# Fitting a minibinder to a primosomal protein domain

The binder covers one face of a target helix, where aromatic and aliphatic side chains lie beside charged ones, along with a neighboring stretch that runs from a helix end through a loop into a strand. This surface belongs to the Primosomal protein N' 3' DNA-binding domain-containing protein from Eubacteriales.

Target sequence: MKVAMVKHKPYGKVFWFEIPEHFVGKLQPGFRVACNTARGRRYGTVVAADLDEQDVKEVMLASGATFPLSTIEATTQKVLMSAIKIPGYMARTKPSDEKIAKRFLEFYHTGQFNTNVALDDNAVLIDGYSAYLVAQKVGLTFLPAIYKEV

Starting binder sequence: MSEEEEEFAVYMLSDPKRFDEFQQFVREKIRERGGDIDDLELLREAIGEYFEQHLEEYLREKSR

Here is the predicted structure of the unmutated complex.
């Protein structure tokens, strides 16, 4: 079976998750994922993916992993920028130039945004407006986003 | 990322004319290499080339 290393916080501990068959080969370092944990759904960033459980089992046990592993439930999807709806209250916010620049540099240096970009079932933006604005300024056709259950 | 990069990014992104010049540069670099804007590695390379060409000039003008 394939497993992933995930951090829930930027400088936090690494946790181990099973990769369901339909996500094998579809995760890369830096991707945002939703993880089904004993304490409920948590988000995290992939550190490494597509690791064979047998090759890393000793490392997982030494780090305190318990079995069976919890699973990756969702990953970022490419969503057409033109399909994303911005709520009026969000559009009236004016993120500072410094915040926009910080999100831009995070994207430039890492290829990803360090904040969650989340949509509801109707493609209305719930979180990540400054990241959305950076994607718009850069001219991306697709925004990597996670659909949240509301 | 450095304070100098962050300062330059604010400078570049906050003015519509400078931002348009940045966009034109990036689109041209991507086009020259036969890619598209959603090729993130190519996009990041183009951004890096823009920074290489303009960051030092910005810092020099700022220090005058």
């Amino acid at each position: 079976m394939k497993v992933a290393m995930v951090k829930h916080k930027p400088y936090g501990k690494v946790f181990w998750f099973e990769i369901p068959e339909h996500f094998v080969g579809k995760l890369q370092p830096g991707f945002r994922v939703a993880c089904n944990t004993a304490r409920g759904r948590r988000y995290g960033t992939v550190v490494a993916a597509d690791l064979d459980e047998q090759d890393v089992k000793e490392v997982m046990l030494a780090s305190g992993a318990t079995f069976p592993l919890s699973t990756i439930e969702a990953t970022t999807q490419k969503v057409l920028m033109s399909a994303i709806k911005i709520p009026g209250y969000m559009a009236r916010t004016k993120p500072s130039d410094e915040k926009i620049a910080k999100r831009f540099l995070e994207f430039y240096h890492t290829g990803q945004f360090n904040t969650n970009v989340a949509l509801d079932d109707n493609a209305v933006l719930i979180d990540g407006y400054s990241a959305y604005l950076v994607a718009q300024k850069v001219g991306l056709t697709f925004l990597p986003a996670i659909y949240k259950e509301v | 990322m450095s304070e100098e990069e962050e300062e330059f990014a604010v400078y570049m992104l906050s003015d519509p004319k400078r931002f348009d010049e940045f966009q034109q540069f990036v689109r041209e670099k991507i086009r020259e290499r036969g890619g598209d804007i959603d090729d993130l590695e190519l996009l990041r390379e183009a951004i890096g080339e823009y920074f290489e060409q303009h960051l030092e000039e910005y810092l020099r003008e700022k220090s005058r």

The binder is a helical protein of 64 residues, so every higher residue number below belongs to the target. All binding effects are estimated from computed structures, and none has been tested by experiment. Each variant is built on the best design so far and compared with it.

## E5T, V10K and L43M

What happens when the binder takes E5T, V10K and L43M together?

The modelled interaction gets weaker, and the starting design stays. In helix 1, Thr5 loses the hydrogen bond that Glu5 makes to target His109, while Lys10 gains a salt bridge with Glu98 but leaves Asp97. In helix 3, Met43 keeps Phe107 and loses Val138. The new charge pair apparently cannot offset the losses, though no single change can be blamed.

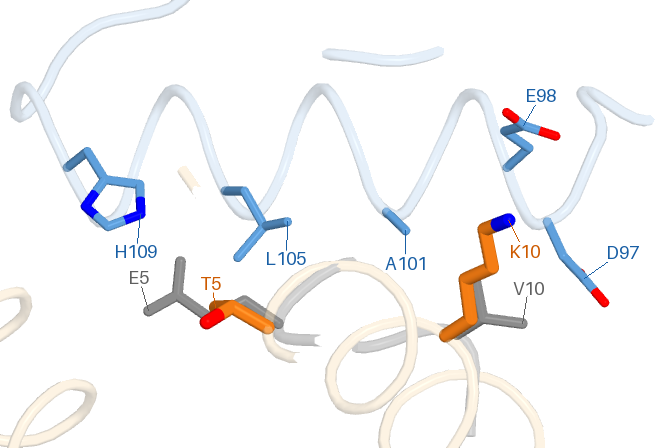
V10K and E5T near target Asp97, Glu98, Leu105 and His109, with old side chains gray, new ones orange and target residues blue. Only one of the repeated predictions is pictured each time, with dashes for its possible hydrogen bonds; the text goes by what most predictions agree on, which may be fewer bonds.

## V10I, L13K and R44K

How does the binder fare with V10I, L13K and R44K?

This variant is computed to be strongly unfavorable and is dropped. It has no reliable placement on the target, so only the old contacts offer clues. Val10 meets Asp97, Glu98 and Ala101, Leu13 rests on Ala101 and Phe104, and Arg44 hydrogen-bonds to the backbone of Tyr108 and His109. Putting a charge in Leu13's nonpolar site is a plausible cause, but it is not tested alone.

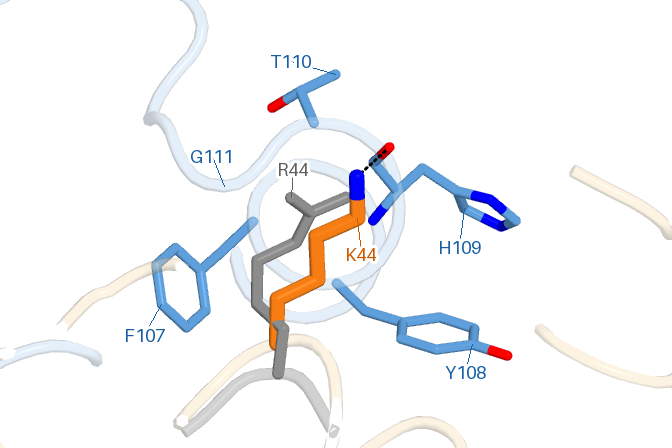
R44K beside the target stretch from Phe107 to Gly111.

## G48R

What does G48R do in helix 3?

The modelled interaction is essentially unchanged, so Gly48 stays. Glycine only grazes target Tyr108, whereas arginine lies against it. The added contact brings no evident benefit, perhaps because ordering a long, flexible side chain has its own cost.

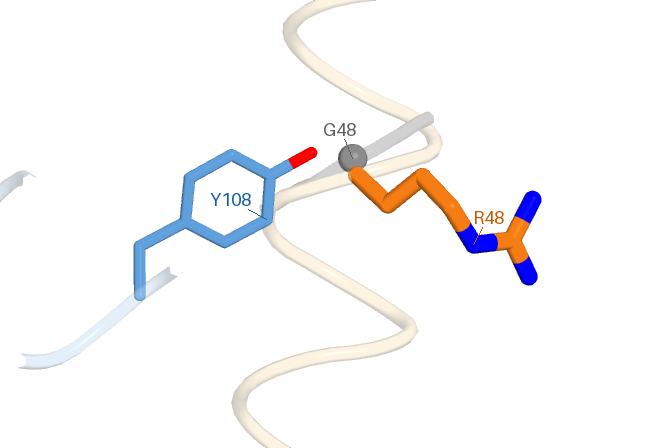
G48R next to target Tyr108.

## M1H, A9Y and I47Y

What follows from introducing aromatic rings through M1H, A9Y and I47Y?

Together they weaken the modelled interaction and are set aside. His1 gives up Met1's contact with target Leu105. Tyr9 trades Leu105 for Phe104 and Tyr108, while binder Met12, Leu13 and position 47 all lose Phe104. The tyrosines may crowd an already fitted cluster around that ring, though the individual effects cannot be separated.

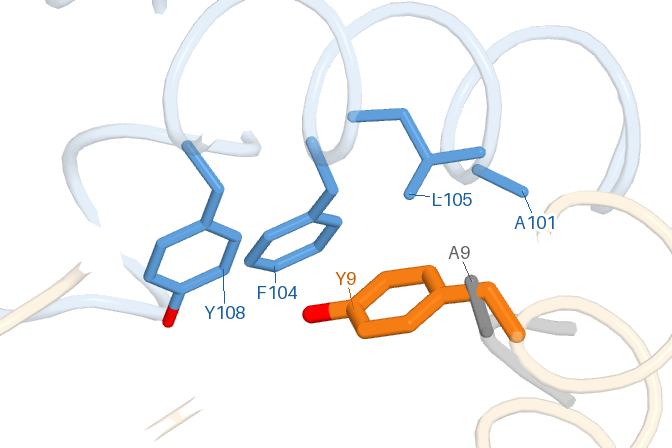
A9Y among target Ala101, Phe104, Leu105 and Tyr108.

## I47P

How does helix 3 respond to I47P?

The change is computed to be highly unfavorable, and Ile47 is retained. Isoleucine sits against target Phe104 and Tyr108; with proline, no dependable bound arrangement emerges. Proline lacks the backbone NH that a helix uses for hydrogen bonding, so it probably distorts the helix as well as removing nonpolar surface.

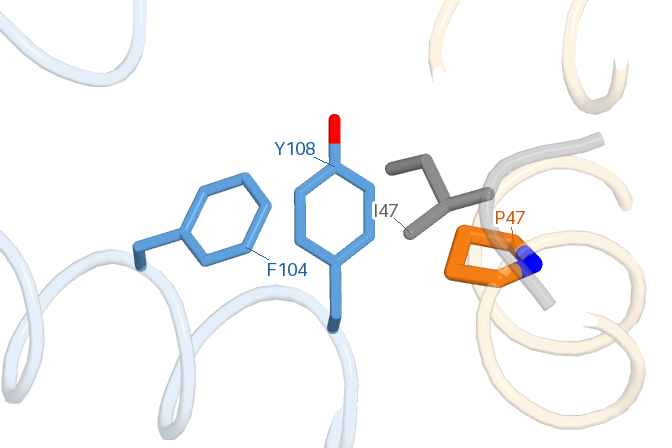
I47P with target Phe104 and Tyr108.

## L43P

What about L43P, one turn earlier?

The modelled interaction gets weaker, so Leu43 stays. Leucine touches target Phe107 and Val138, while proline keeps only Phe107. Elsewhere, binder Ile37 loses Gly139, although Leu40 gains Leu140 and Ile47 gains Phe107. Backbone strain may outweigh the benefit of this repacking.

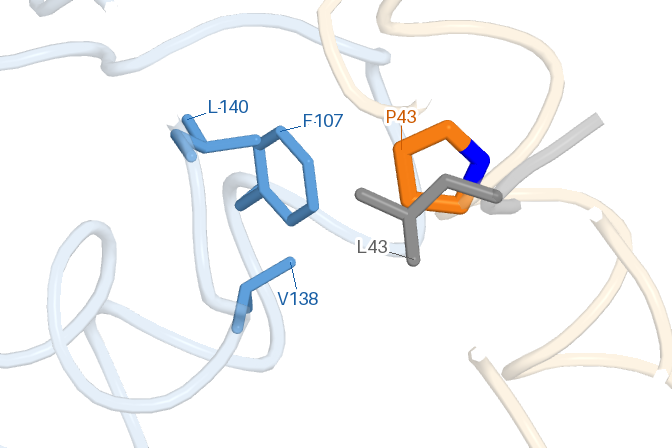
L43P near target Phe107, Val138 and Leu140.

## L40Q

What is the effect of L40Q, also in helix 3?

It is computed to be unfavorable and is not kept. Leu40 nestles against target Phe107, but glutamine only brushes Phe107 and Gly111. The side chains are similar in size, which suggests that a polar amide suits this aromatic patch less well than hydrocarbon does.

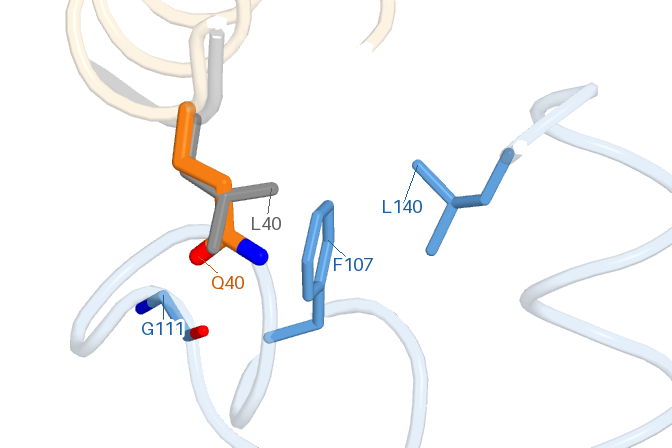
L40Q alongside target Phe107, Gly111 and Leu140.

## S14T

What comes of adding a methyl group to helix 1 with S14T?

The modelled interaction gets stronger, making this the best design so far. Ser14 scarcely reaches target Asp97, whereas threonine settles against it. Farther away, binder Phe51 gains Tyr108, and Arg44 shifts its packing from Tyr108 to Phe107. The larger side chain probably fills spare room at the edge of the interface.

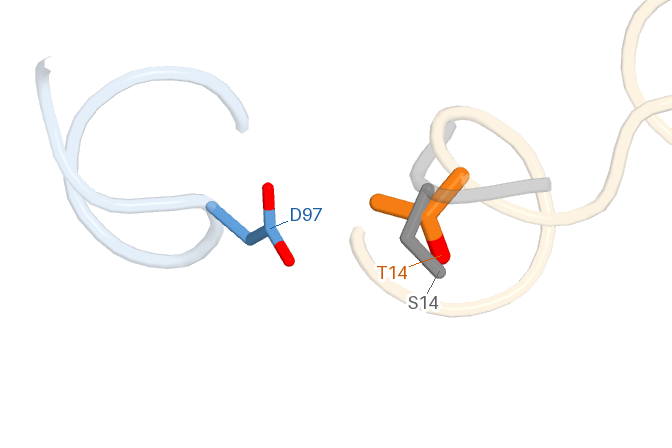
S14T beside target Asp97.

## A9I

With Thr14 in place, how does A9I perform?

This change is computed to be unfavorable, and Ala9 remains. Alanine here touches target Leu105, and isoleucine adds Ala101 and Phe104. However, binder Leu13 loses those same residues, and Ile37 loses Gly139. Leu13 also leaves Phe104 in the variant containing A9Y, suggesting that bulk at position 9 displaces a useful neighbor.

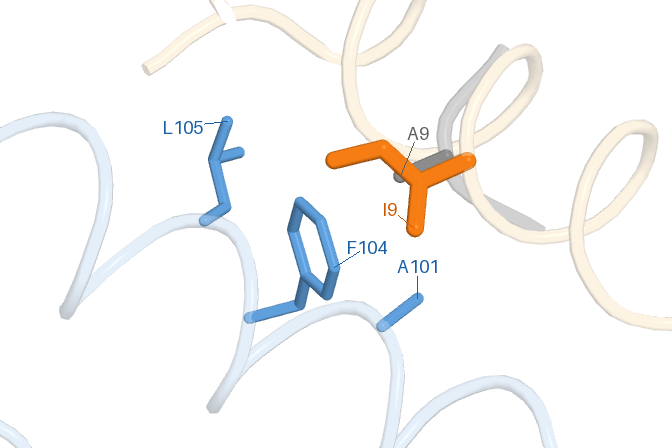
A9I facing target Ala101, Phe104 and Leu105.

## Q23W

What does Q23W mean for helix 2?

The modelled interaction gets much weaker, and the change is discarded. Gln23 hydrogen-bonds to the backbone of target Lys137, while the tryptophan variant cannot be positioned with confidence. A large, rigid ring may not fit beside this helix end, but there are no new contacts to confirm that.

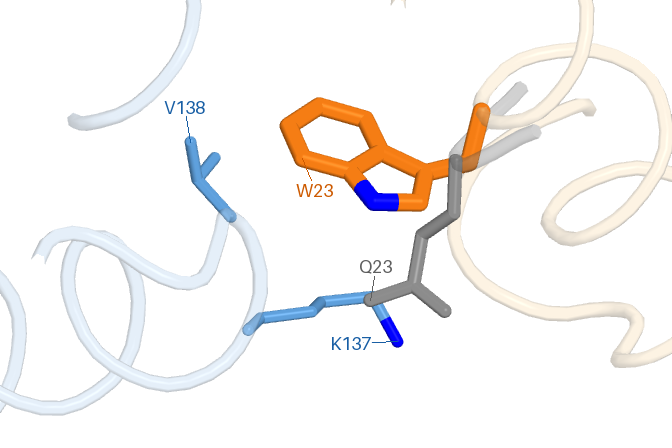
Q23W near target Lys137 and Val138.

## T14Y

How does T14Y affect the design?

The change is computed to be favorable and is carried forward. Tyrosine keeps threonine's contact with target Asp97 and extends to Ile100 and Lys137, while binder Met1 gains Lys102. Gln23's hydrogen bond to Lys137 and Ile37's contact with Gly139 disappear. The ring's reach across both target helices plausibly more than compensates.

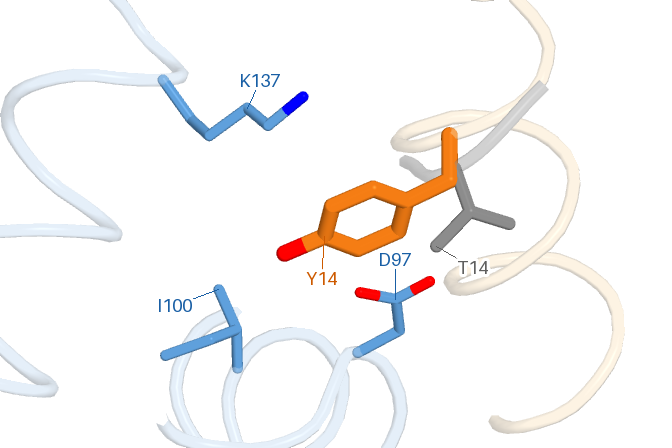
T14Y with target Asp97, Ile100 and Lys137.

## M1L, E5G and I37L

What results from combining M1L, E5G and I37L?

The modelled interaction becomes far weaker, so none is kept. Leu1 holds target Leu105 and exchanges Lys102 for His109. Gly5 loses the hydrogen bond to His109 and most of its contact with Leu105. In the binder loop, Ile37 rests on Leu140, but Leu37 only skims it, and Leu43 also loses Val138. Glycine may additionally loosen helix 1, though each change's share is unknown.

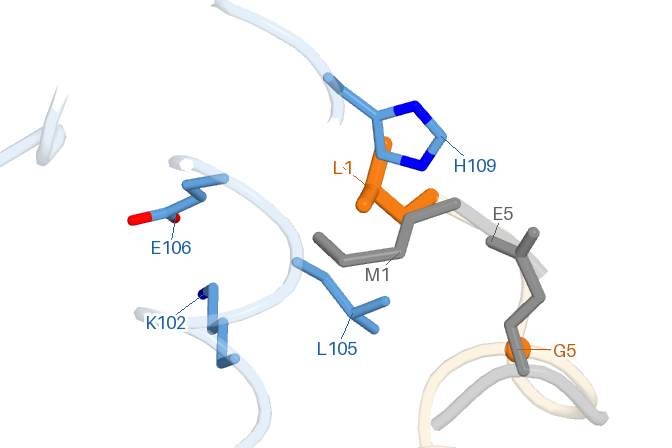
M1L and E5G beside target Lys102, Leu105, Glu106 and His109.

## Q53E

What happens when Q53E adds a negative charge to helix 3?

The effect is computed to be about neutral, and Gln53 stays. Neither side chain makes lasting contact with the target, which probably explains the indifference.

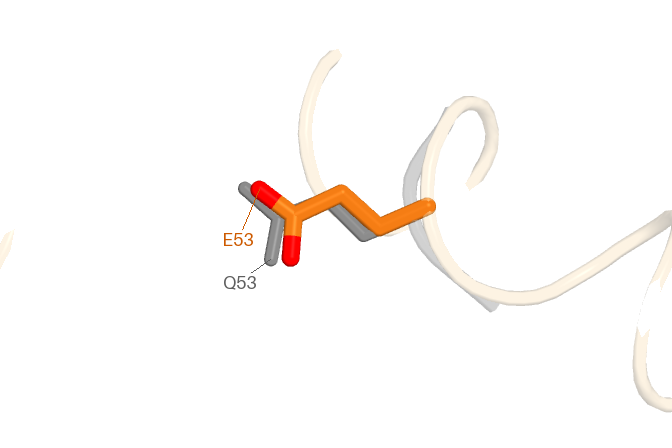
Q53E, with no target residue close enough to be drawn.

## E5T, E6Y and R44N

Where do E5T, E6Y and R44N take the design?

The combination is computed to be strongly unfavorable and is left behind. Tyr6 keeps target Leu105, adds Glu98 and Lys102, and hydrogen-bonds to the Glu98 backbone. Thr5, however, loses the His109 hydrogen bond and nearly leaves Leu105. Asn44 retains bonds to the backbone of Phe107 and Tyr108, but lacks arginine's bond to His109 and its packing against Phe107 and Gly111. The shortened side chains may cost more than tyrosine supplies.

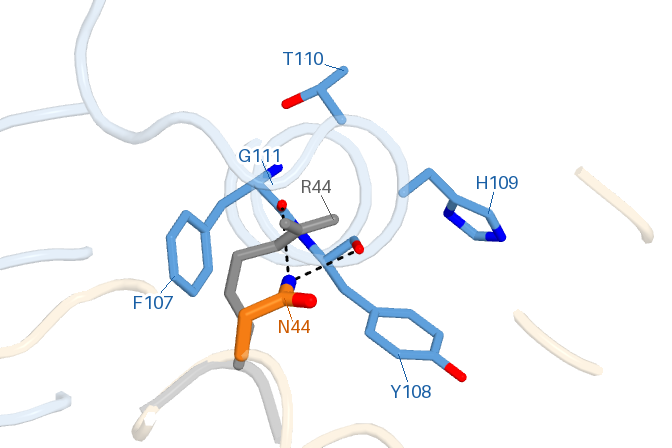
R44N along target residues Phe107 to Gly111.

## F22E

How does F22E in helix 2 turn out?

It makes the modelled interaction much weaker, so Phe22 is retained. Phenylalanine meets target Phe104, whereas glutamate finds no consistent partner. Binder Arg27 gains a hydrogen bond to the Val138 backbone, while Leu43 loses contact with that residue. Replacing a ring with a charge likely disrupts the nonpolar cluster around Phe104, and possibly the binder's own core.

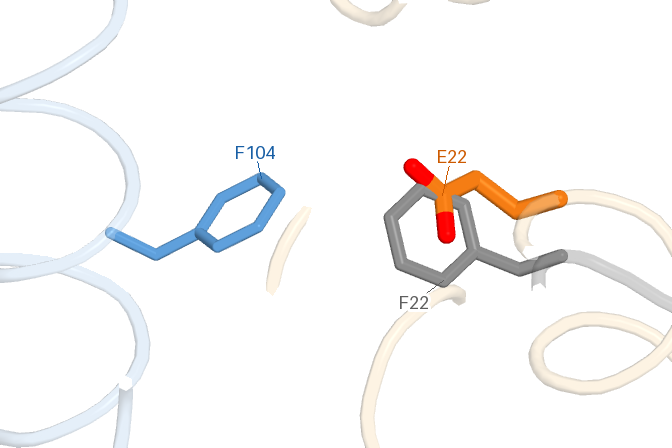
F22E next to target Phe104.

## E6L, Q23M and R44H

What do E6L, Q23M and R44H do together?

The modelled interaction gets stronger, and all three are kept. Where Glu6 touches only target Leu105, Leu6 also covers Glu98, Ala101 and Lys102. Met23 lies against Val138, replacing Gln23's faint contact with Lys137. His44 fits against Phe107, Tyr108 and Gly111, keeping only the Tyr108 backbone hydrogen bond.

Elsewhere, binder Leu40 gains Pro144, while Val10 loses Ala101, Tyr14 loses Ile100 and Leu43 loses Val138. Better nonpolar packing may explain the gain, but no change can be credited alone.

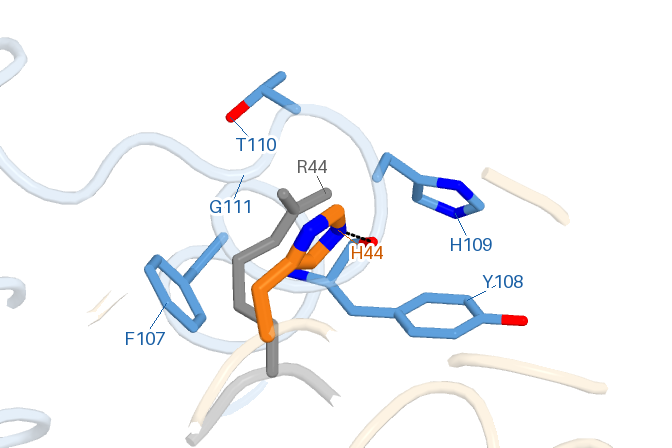
R44H along target residues Phe107 to Gly111.

## The resulting design

The best design overall carries E6L, S14Y (by way of threonine), Q23M and R44H. Its modelled interaction is much stronger than that of the starting design, and its interface is predicted with confidence.

Final binder sequence: MSEEELEFAVYMLYDPKRFDEFMQFVREKIRERGGDIDDLELLHEAIGEYFEQHLEEYLREKSR

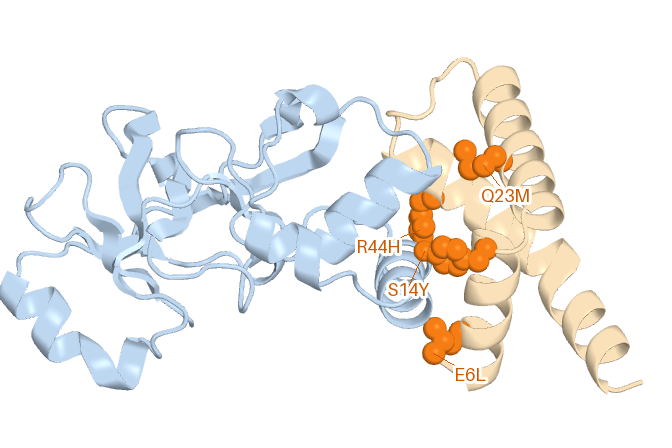
The whole final complex, with the target pale blue, the binder pale orange and side chains that differ from the start as orange spheres.

## What this target wants from a binder

The predictions favor a nonpolar cover over target Phe104, Leu105, Phe107 and Tyr108. Binder Met12, Leu13, Phe22, Ile47 and Phe51 surround Phe104, while Leu40, Leu43 and Ile47 meet Phe107. Single changes support phenylalanine at 22, leucine at 40, a small residue at 9, and tyrosine at 14, where there appears to be room to reach Asp97 and Lys137.

Leu6, Met23 and His44 are favored as a set. Hydrogen bonds border the nonpolar patch, running from binder Glu5 to His109, from His44 to the Tyr108 backbone, and from Asp38 to Thr141 and the Phe142 backbone. Every variant that replaces Glu5 is computed to be unfavorable, though always alongside other changes, and Asp38 is never varied.

The predictions argue against proline at 43 or 47, polar or charged replacements in the nonpolar cover, bulk at 9 and tryptophan at 23. They also suggest that an added contact is not enough by itself, since its value depends on what the neighboring residues give up.